The target is an FMN-binding protein from Brenneria rubrifaciens, and the binder is an antibody Fv.

Target sequence: MKKLIPAMLTALTLSFSLSAHSSATAPYKDGTYTGKGQGKEGEIEVSVSIKDGQIVNAEVVKHEDTEALMMGVVDNVVPELIEKQDINDVDAVTGATMSSDGVINAIKQALEQAKN

Starting design: VH: DVQLQESGPSLVKPSQTLSLTCSVTGDSVIAISLSWIRKFPGNRLEYMGYVNYLGSPSYNPSLKSRISITRDTSKNQYYLDLNSVTTEDTATYYCANSLGEYWGQGTLVTVSA VL: DIVLTQSPATLSVTPGNSVSLSCRASQSIGQYLHWYQQKSHESPRLLIKFDGIKLSGIPSRFSGSGSGTDFTLSINSVETEDFGMYFCQQLNTTPFTFGGGTKLEIK

Here is the predicted structure of the unmutated complex.
Amino acid sequence: MKKLIPAMLTALTLSFSLSAHSSATAPYKDGTYTGKGQGKEGEIEVSVSIKDGQIVNAEVVKHEDTEALMMGVVDNVVPELIEKQDINDVDAVTGATMSSDGVINAIKQALEQAKN
Amino acid sequence: DVQLQESGPSLVKPSQTLSLTCSVTGDSVIAISLSWIRKFPGNRLEYMGYVNYLGSPSYNPSLKSRISITRDTSKNQYYLDLNSVTTEDTATYYCANSLGEYWGQGTLVTVSA
Amino acid sequence: DIVLTQSPATLSVTPGNSVSLSCRASQSIGQYLHWYQQKSHESPRLLIKFDGIKLSGIPSRFSGSGSGTDFTLSINSVETEDFGMYFCQQLNTTPFTFGGGTKLEIK
Repeated sequence: MKKLIPAMLTALTLSFSLSAHSSATAPYKDGTYTGKGQGKEGEIEVSVSIKDGQIVNAEVVKHEDTEALMMGVVDNVVPELIEKQDINDVDAVTGATMSSDGVINAIKQALEQAKN
Repeated sequence: DVQLQESGPSLVKPSQTLSLTCSVTGDSVIAISLSWIRKFPGNRLEYMGYVNYLGSPSYNPSLKSRISITRDTSKNQYYLDLNSVTTEDTATYYCANSLGEYWGQGTLVTVSA
Repeated sequence: DIVLTQSPATLSVTPGNSVSLSCRASQSIGQYLHWYQQKSHESPRLLIKFDGIKLSGIPSRFSGSGSGTDFTLSINSVETEDFGMYFCQQLNTTPFTFGGGTKLEIK
């Protein structure tokens, strides 16, 4: 969190412009974007949510892979994505490589649509 | 790192509902898939069920009419409700992520009159 | 439900010797088997996931092998800290059942 203490003098001028404080430097436009990738047993579809220029969630909305495997992938990949804010810094889950790659690639596809 | 903590009563009367909370904390914690497991006296583990990352539950058929697993993602809390308990439900109750990589410390619940 | 049968129920061993613990599934579960250690008054600790992947920090003396219905946890040169309960869990088909456990105890 940046400490913009002097700038917090409360913008009564026009200006709840302080509410726009993060999005001007973010690589992503706010919205919800879907992407697809190839998993172990079939196509994986994810939904990625951007709010205030930040990735705030990613959900696997469709898959045909083993449920336990997908739960493990999501539970590791999504928190790492939220922490790092860059899908290229997120590691595949050991022992679930094909399912992880499917989710990661689907997220990459969704994020390409969110750029600008 | 993810940390899990069970909370709730340690003593429940027969025919009542056992209600437990699993609080999930850590950096960048969002909705995960969360399982409830219990250990009976005599070291037998029973998988009770899970709620997945979309909020969809799956229950052990042996408990299906009595069990509910729910969540509040705004609090990062997960709940177990087990209705109509008997002394056979006396056990140590654990929450864990669905792969079993992180476990709570466990909470002993005794069902007794 | 998929039944996991662990054998033996109790295994007595002198530290320094090696042991093998068996888990047999009532139907094929592919590679989707976990091994846990549980010491007295502790929560289960995941040792091996998906039939052979050792978790970070688990000693090299532990290894998992097998596939389908027959699985083995091997502990080479058992140390005193290894005594306790060992459980297998299948994650192929809900409910994700556990085996009955093997107690590893000092001979």

The site is a largely helical stretch of the target from Glu67 to Ile82, bordered by strands and by loops carrying Lys40 and Val93 to Ala96. Antibody residues are numbered sequentially along each chain. All structures and binding effects here are computed, not measured. Each mutant is compared with the working design, the best so far, whose place it takes only by scoring higher.

What happens with proline in place of heavy-chain Ala31, aspartate in place of light-chain Gly30 and isoleucine in place of light-chain Tyr32? Only the tyrosine has steady contacts, hydrogen-bonding to target Lys40 and resting against Thr66.

Prediction: The mutant scores above the start and becomes the working design. Light-chain Asp30 forms a salt bridge with target Lys40, while light-chain Ile32 meets target Thr66 and Leu69. Pairing a charge and covering a hydrophobic side chain may both help.

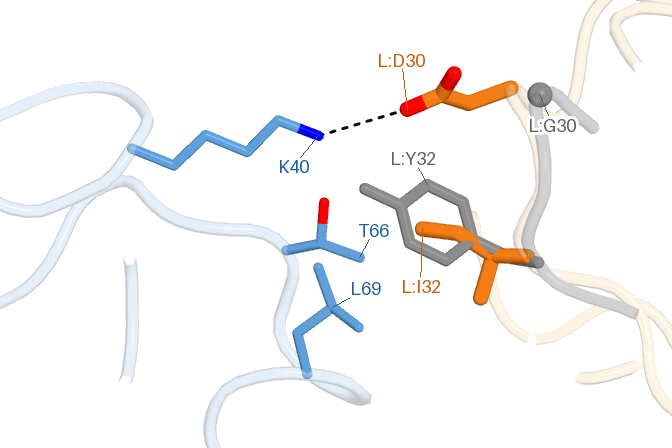
Light-chain isoleucine in place of Tyr32 and aspartate in place of Gly30, with old side chains gray, new ones orange and target Lys40, Thr66 and Leu69 blue. Dashes in these pictures mark polar contacts in a single prediction; a bond that most other predictions lack is treated as absent in the text.

How about leucine in place of heavy-chain Ile32, which grazes target Asp75, and asparagine in place of the non-contacting light-chain Gln31?

Prediction: It is predicted to bind more tightly, and both substitutions stay. The leucine brushes target Val74 and Asp75, and neighboring contacts shift, but nothing clearly explains the gain.

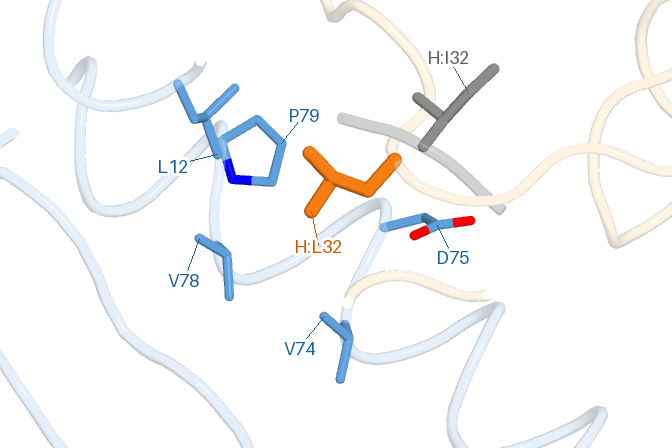
Heavy-chain leucine in place of Ile32 near target Val74 and Asp75, with the old binder overlaid on the new pose.

What if the light chain takes tyrosine in place of Asp30, the partner of target Lys40, and leucine in place of Ile53, which lies against target Thr94?

Prediction: This scores below the working design. The leucine keeps its contact, but the tyrosine finds none, making the lost salt bridge the likely cause.

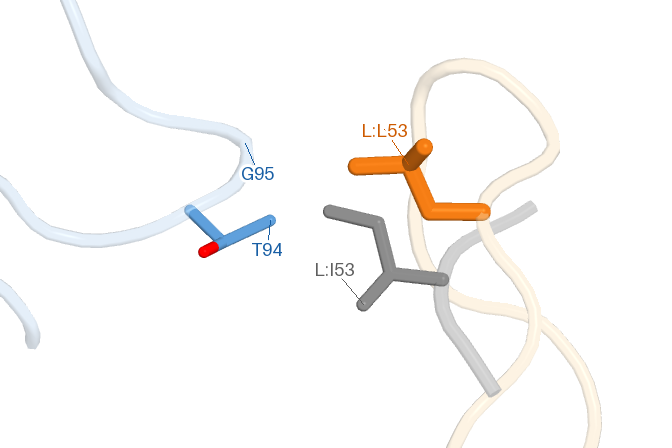
Light-chain leucine in place of Ile53, beside target Thr94 and Gly95.

What follows from heavy-chain leucine in place of Ile30, glycine in place of Ser33, phenylalanine in place of Tyr53 and arginine in place of Ser56? On the target, Ile30 skims Pro79, Ser33 meets Met71 and hydrogen-bonds to Asp75, and Tyr53 covers Val60, Met70, Met71 and Val74. Ser56 makes no contact.

Prediction: The mutant scores far below the working design. The pose shifts, the phenylalanine moves toward target Val78 and Ile82, and heavy-chain Ser33, Asn52 and Tyr53 no longer hold target Met71. Losing that cluster probably matters.

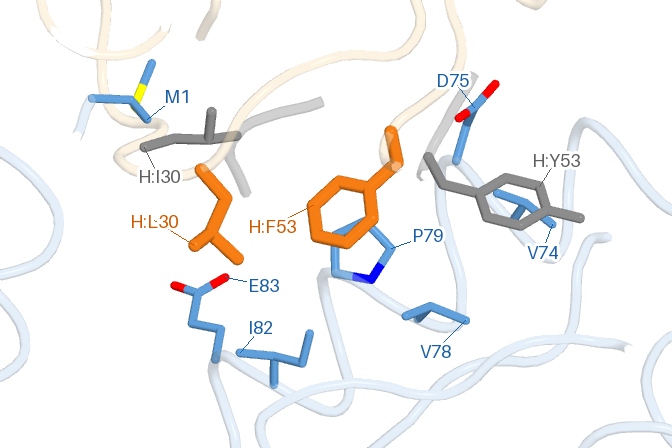
Heavy-chain phenylalanine in place of Tyr53 and leucine in place of Ile30, with target Val74, Asp75, Val78, Pro79 and Ile82.

What about asparagine in place of heavy-chain Leu54, plus light-chain valine in place of Ile53, serine in place of Leu91 and tyrosine in place of Phe96? On the target, the old residues touch Ile5 and Glu59, Thr94, Ala68, and Ala68 and Met71, respectively.

Prediction: Tighter binding is predicted, and all four carry forward. Heavy-chain Asn54 hydrogen-bonds to the target Val60 backbone, and heavy-chain Tyr53 gains a bond to target Glu67. These polar contacts may outweigh the lighter packing around target Ala68.

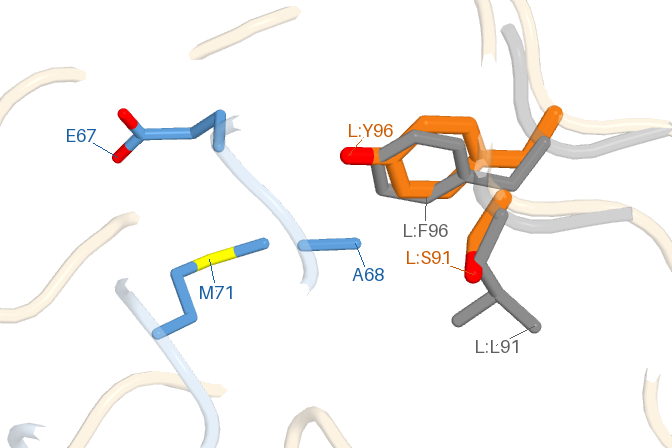
Light-chain tyrosine in place of Phe96 and serine in place of Leu91, near target Glu67, Ala68 and Met71.

What comes of heavy-chain valine in place of Ile30, glutamate in place of Ser56 and glycine in place of Ser98, with light-chain valine in place of Ile29? Heavy-chain Ile30 skims target Pro79, and Ser98 meets target Met71 and hydrogen-bonds to Asp75. The others make no contact.

Prediction: This scores above the working design and replaces it. Heavy-chain Val30 settles against target Val78, a plausible hydrophobic gain, although the glycine gives up a hydrogen bond.

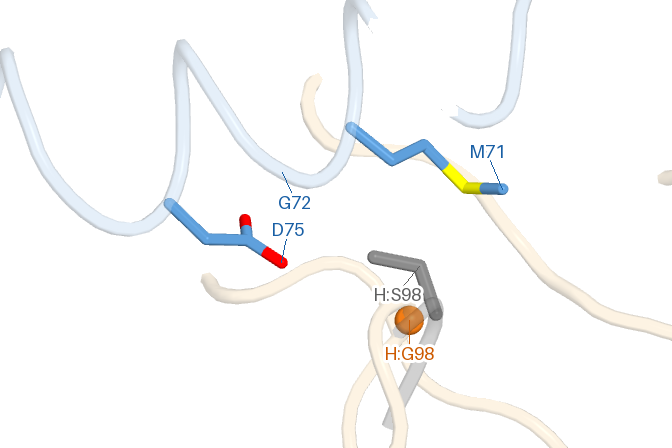
Heavy-chain glycine in place of Ser98, beside target Met71, Gly72 and Asp75.

What happens with heavy-chain proline in place of Leu32, glycine in place of Ser33 and leucine in place of Glu101, plus light-chain tyrosine in place of Asp30? The first two engage target Asp75, Glu101 hydrogen-bonds to target Asn76, and Asp30 pairs with target Lys40.

Prediction: It is predicted to bind much more weakly. The antibody adopts a different pose, probably because several polar anchors vanish together.

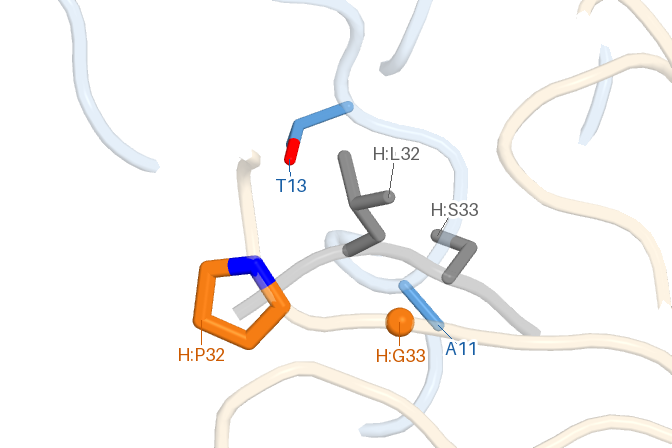
Heavy-chain proline in place of Leu32 and glycine in place of Ser33, with target Ala11 and Thr13 and the old binder overlaid on the new pose.

How about heavy-chain asparagine in place of both Ser33 and Tyr50, with light-chain lysine in place of Ser91 and tryptophan in place of Tyr96? The heavy-chain pair contacts target Glu67, Met71 and Asp75, while the light-chain pair sits lightly around target Ala68.

Prediction: The score falls far below the working design's. Heavy-chain Asn33 keeps the bonds to target Asp75, but the pose shifts and heavy-chain Asn52 loses target Glu67 and Met71. Removing the Tyr50 ring may loosen this region.

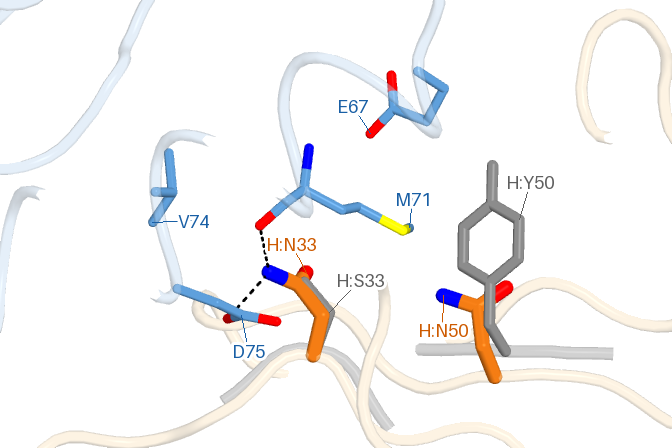
Heavy-chain asparagine in place of Ser33 and Tyr50, near target Glu67, Met71 and Asp75.

What about heavy-chain tyrosine in place of Leu32 and arginine in place of Glu101, with light-chain asparagine in place of both Ser91 and Tyr96? The heavy-chain residues contact target Asp75 and Asn76, and the light-chain ones graze target Ala68 and its neighbors.

Prediction: Much weaker binding is expected. The tyrosine reaches target Pro79, but heavy-chain Arg101 and light-chain Asn96 make no steady contact, which may cost more.

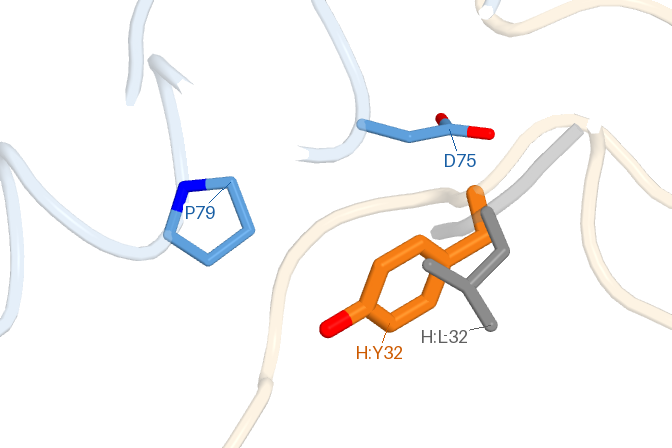
Heavy-chain tyrosine in place of Leu32, with target Asp75 and Pro79.

What if we put histidine in place of heavy-chain Leu99, and leucine in place of both light-chain Lys49 and Tyr96? Leu99 rests on target Gly72, Lys49 brushes target Val93 and Thr94, and Tyr96 grazes target Glu67, Ala68 and Met71.

Prediction: This scores far below the working design. The histidine still meets target Gly72, but light-chain Leu96 loses touch. A polar ring may suit the helix surface poorly, though the small contact changes leave the drop largely unexplained.

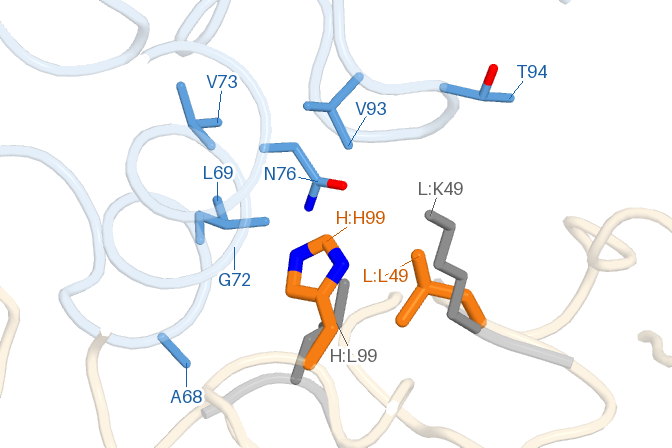
Heavy-chain histidine in place of Leu99 and light-chain leucine in place of Lys49, near target Gly72, Val93 and Thr94.

What follows from heavy-chain tryptophan in place of Tyr53, histidine in place of Asn54 and glutamine in place of Glu101, plus methionine in place of the non-contacting light-chain Asn31? Tyr53 covers the target's hydrophobic patch and hydrogen-bonds to its His63 and Glu67, while Asn54 and Glu101 bond to target Val60 and Asn76.

Prediction: The mutant is predicted to bind more weakly. Tryptophan keeps the packing and bonds to the target Val60 backbone, but lacks both of tyrosine's hydrogen bonds. Heavy-chain Ser33 also loses one to target Asp75, and these losses may outweigh the histidine's added contacts.

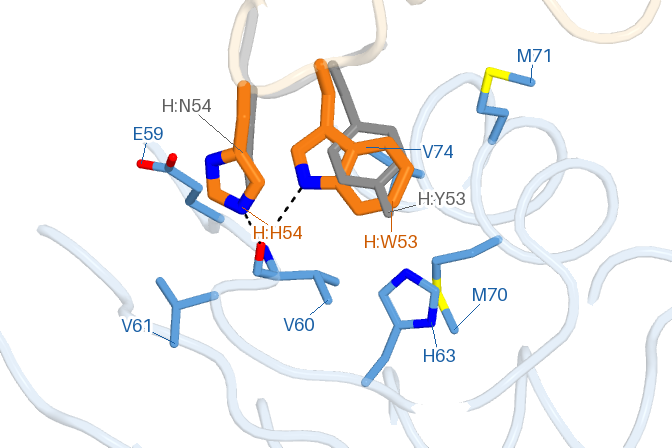
Heavy-chain tryptophan in place of Tyr53 and histidine in place of Asn54, with target Glu59, Val60, His63 and Met71.

How about heavy-chain threonine in place of Asn52 and leucine in place of Asn97? Asn52 hydrogen-bonds to target Glu67 and touches Met71, while Asn97 skims target Asp75.

Prediction: It scores far below the working design, and no reliable complex emerges. The shorter threonine may fail to reach target Glu67, though either substitution could be responsible.

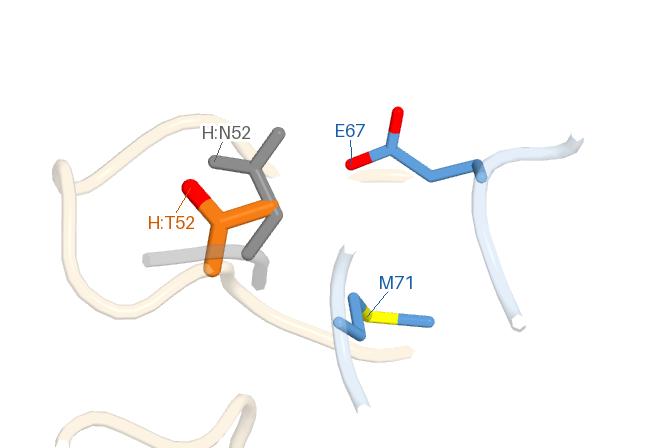
Heavy-chain threonine in place of Asn52, overlaid on the earlier pose beside target Glu67 and Met71.

What happens with heavy-chain tyrosine in place of Val30 and histidine in place of Ser33, plus light-chain tryptophan in place of Phe50? On the target, Val30 meets Val78, Ser33 holds Met71 and Asp75, and Phe50 covers Leu69, Gly95 and Ala96.

Prediction: Binding is predicted to be much weaker. Tryptophan adds hydrogen bonds to the backbone of target Thr94 and Gly95, but heavy-chain Asn52 loses target Glu67 and Met71. The bulkier histidine may crowd that region.

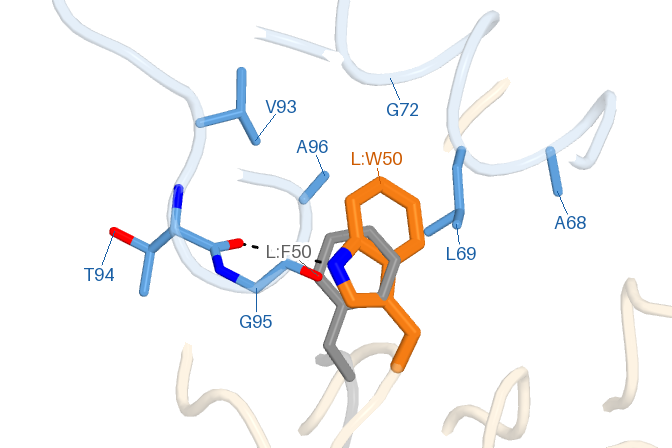
Light-chain tryptophan in place of Phe50, with target Leu69, Thr94, Gly95 and Ala96.

What about heavy-chain methionine in place of Val29 and tyrosine in place of Glu101, with light-chain valine in place of Ile32 and asparagine in place of Ser91? Val29 makes no contact. On the target, Glu101 bonds to Asn76, Ile32 meets Thr66 and Leu69, and Ser91 brushes Thr66 and Ala68.

Prediction: This lands far below the working design. The bond to target Asn76 and the packing against Thr66 disappear, and both losses may contribute.

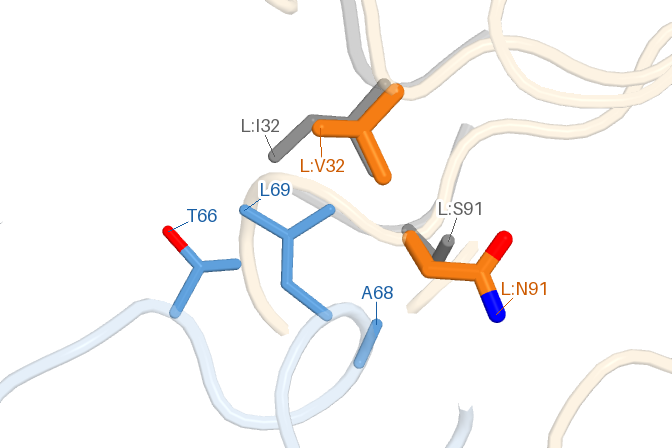
Light-chain valine in place of Ile32 and asparagine in place of Ser91, near target Thr66, Ala68 and Leu69.

What comes of methionine in place of heavy-chain Leu32, and glutamate in place of both light-chain Asn92 and Thr93? Leu32 lies against target Asp75, Asn92 grazes target Thr66, and Thr93 makes no contact.

Prediction: The score is about level, so the working design stays. The new residues make faint contacts at most, suggesting tolerant positions.

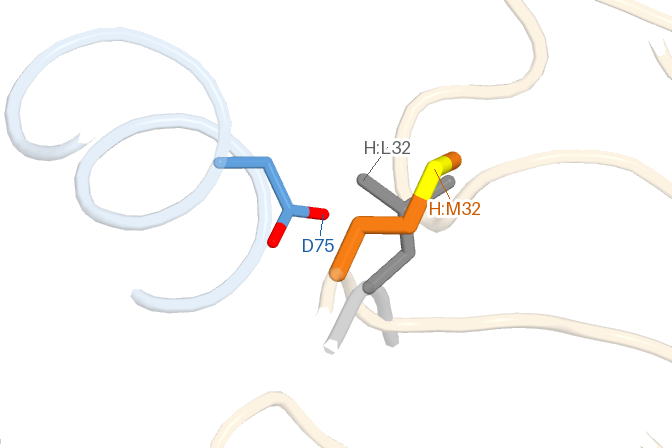
Heavy-chain methionine in place of Leu32, beside target Asp75.

What if the heavy chain takes leucine in place of Tyr50, histidine in place of Tyr53 and glycine in place of Leu99, and the light chain tyrosine in place of Ile32? The two old tyrosines flank target Glu67 and Met71, Leu99 covers target Gly72, and Ile32 meets target Thr66 and Leu69.

Prediction: The mutant scores far below the working design, with no dependable pose. Too much central packing is probably removed at once.

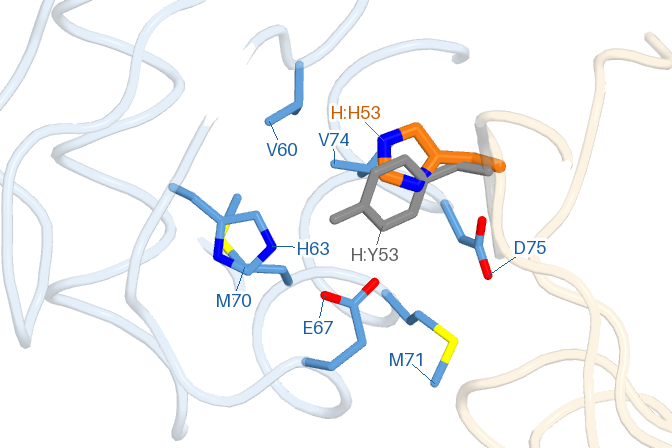
Heavy-chain histidine in place of Tyr53, overlaid on the earlier pose near target Val60, His63, Glu67 and Met71.

How about heavy-chain arginine in place of Tyr50, glutamate in place of Tyr53 and isoleucine in place of Leu99, with light-chain arginine in place of Tyr96? All three tyrosines touch target Glu67 and Met71, and Leu99 sits on target Gly72.

Prediction: Far weaker binding is predicted, and the placement is uncertain. Charges probably suit the greasy surface around target Met71 poorly, and the glutamate could repel target Glu67.

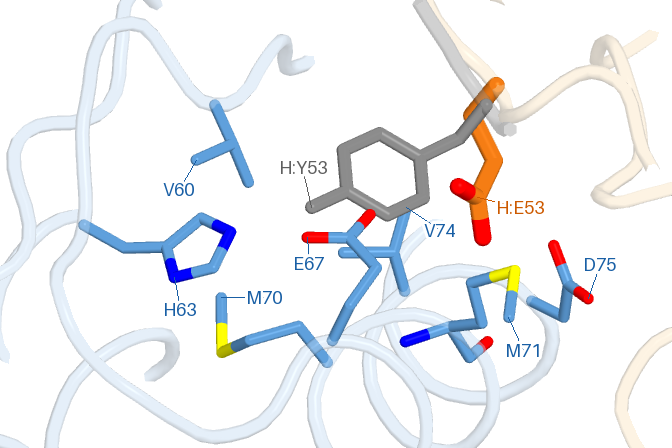
Heavy-chain glutamate in place of Tyr53, overlaid on the earlier pose near target Glu67, Met70, Met71 and Val74.

What happens with light-chain glutamate in place of both Asp30, which pairs with target Lys40, and Asn92, which brushes target Thr66?

Prediction: It scores about the same, leaving the working design unchanged. The salt bridge survives, although light-chain Glu30 comes close to the like-charged target Glu41.

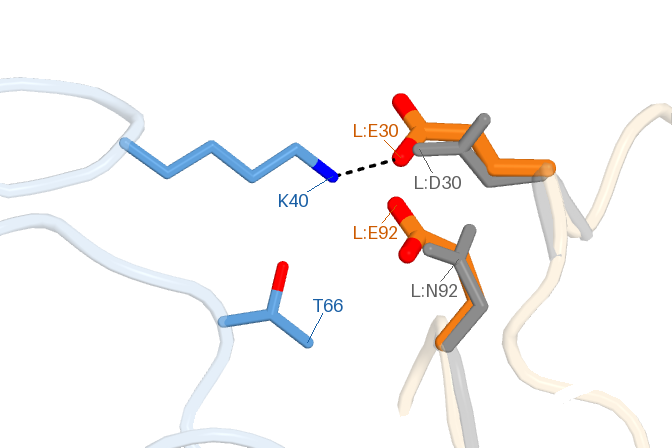
Light-chain glutamate in place of Asp30 and Asn92, with target Lys40 and Thr66.

The best design overall is the sixth mutant, which also carries the substitutions of the first, second and fifth. It scores far above the start, and its interface is modelled with confidence.

Final design: VH: DVQLQESGPSLVKPSQTLSLTCSVTGDSVVPLSLSWIRKFPGNRLEYMGYVNYNGEPSYNPSLKSRISITRDTSKNQYYLDLNSVTTEDTATYYCANGLGEYWGQGTLVTVSA VL: DIVLTQSPATLSVTPGNSVSLSCRASQSVDNILHWYQQKSHESPRLLIKFDGVKLSGIPSRFSGSGSGTDFTLSINSVETEDFGMYFCQQSNTTPYTFGGGTKLEIK

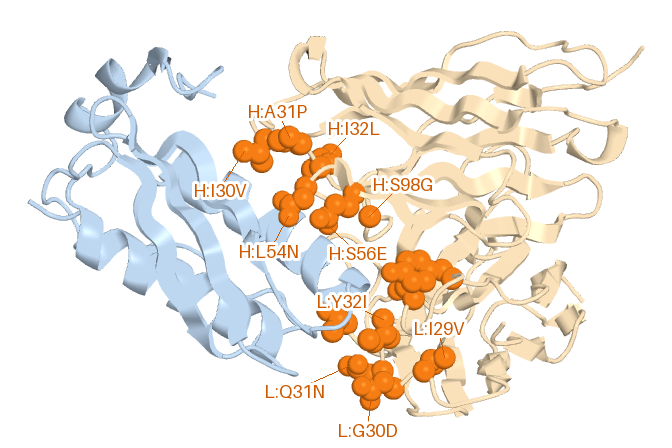
The final complex, with the target pale blue, the binder pale orange and side chains that differ from the start as orange spheres.

What does this target want? Substitutions came in groups, so individual roles remain inferences. The predictions favor surrounding target Met71 with heavy-chain Tyr50, Asn52 and Tyr53, which combine packing with hydrogen bonds to target Glu67 and His63. They also favor a small serine at heavy-chain 33 for target Asp75, asparagine at heavy-chain 54 for the target Val60 backbone, and glutamate at heavy-chain 101 for target Asn76.

Around that center, they favor an acidic residue at light-chain 30 facing target Lys40, hydrophobic light-chain Ile32 and Phe50 against target Leu69, and heavy-chain Leu99 and Val30 against target Gly72 and Val78. Light-chain 92 and 93 appear tolerant. The models argue against stripping the aromatic rings around target Met71, putting charges in their place, or adding peripheral contacts at the expense of the central hydrogen bonds.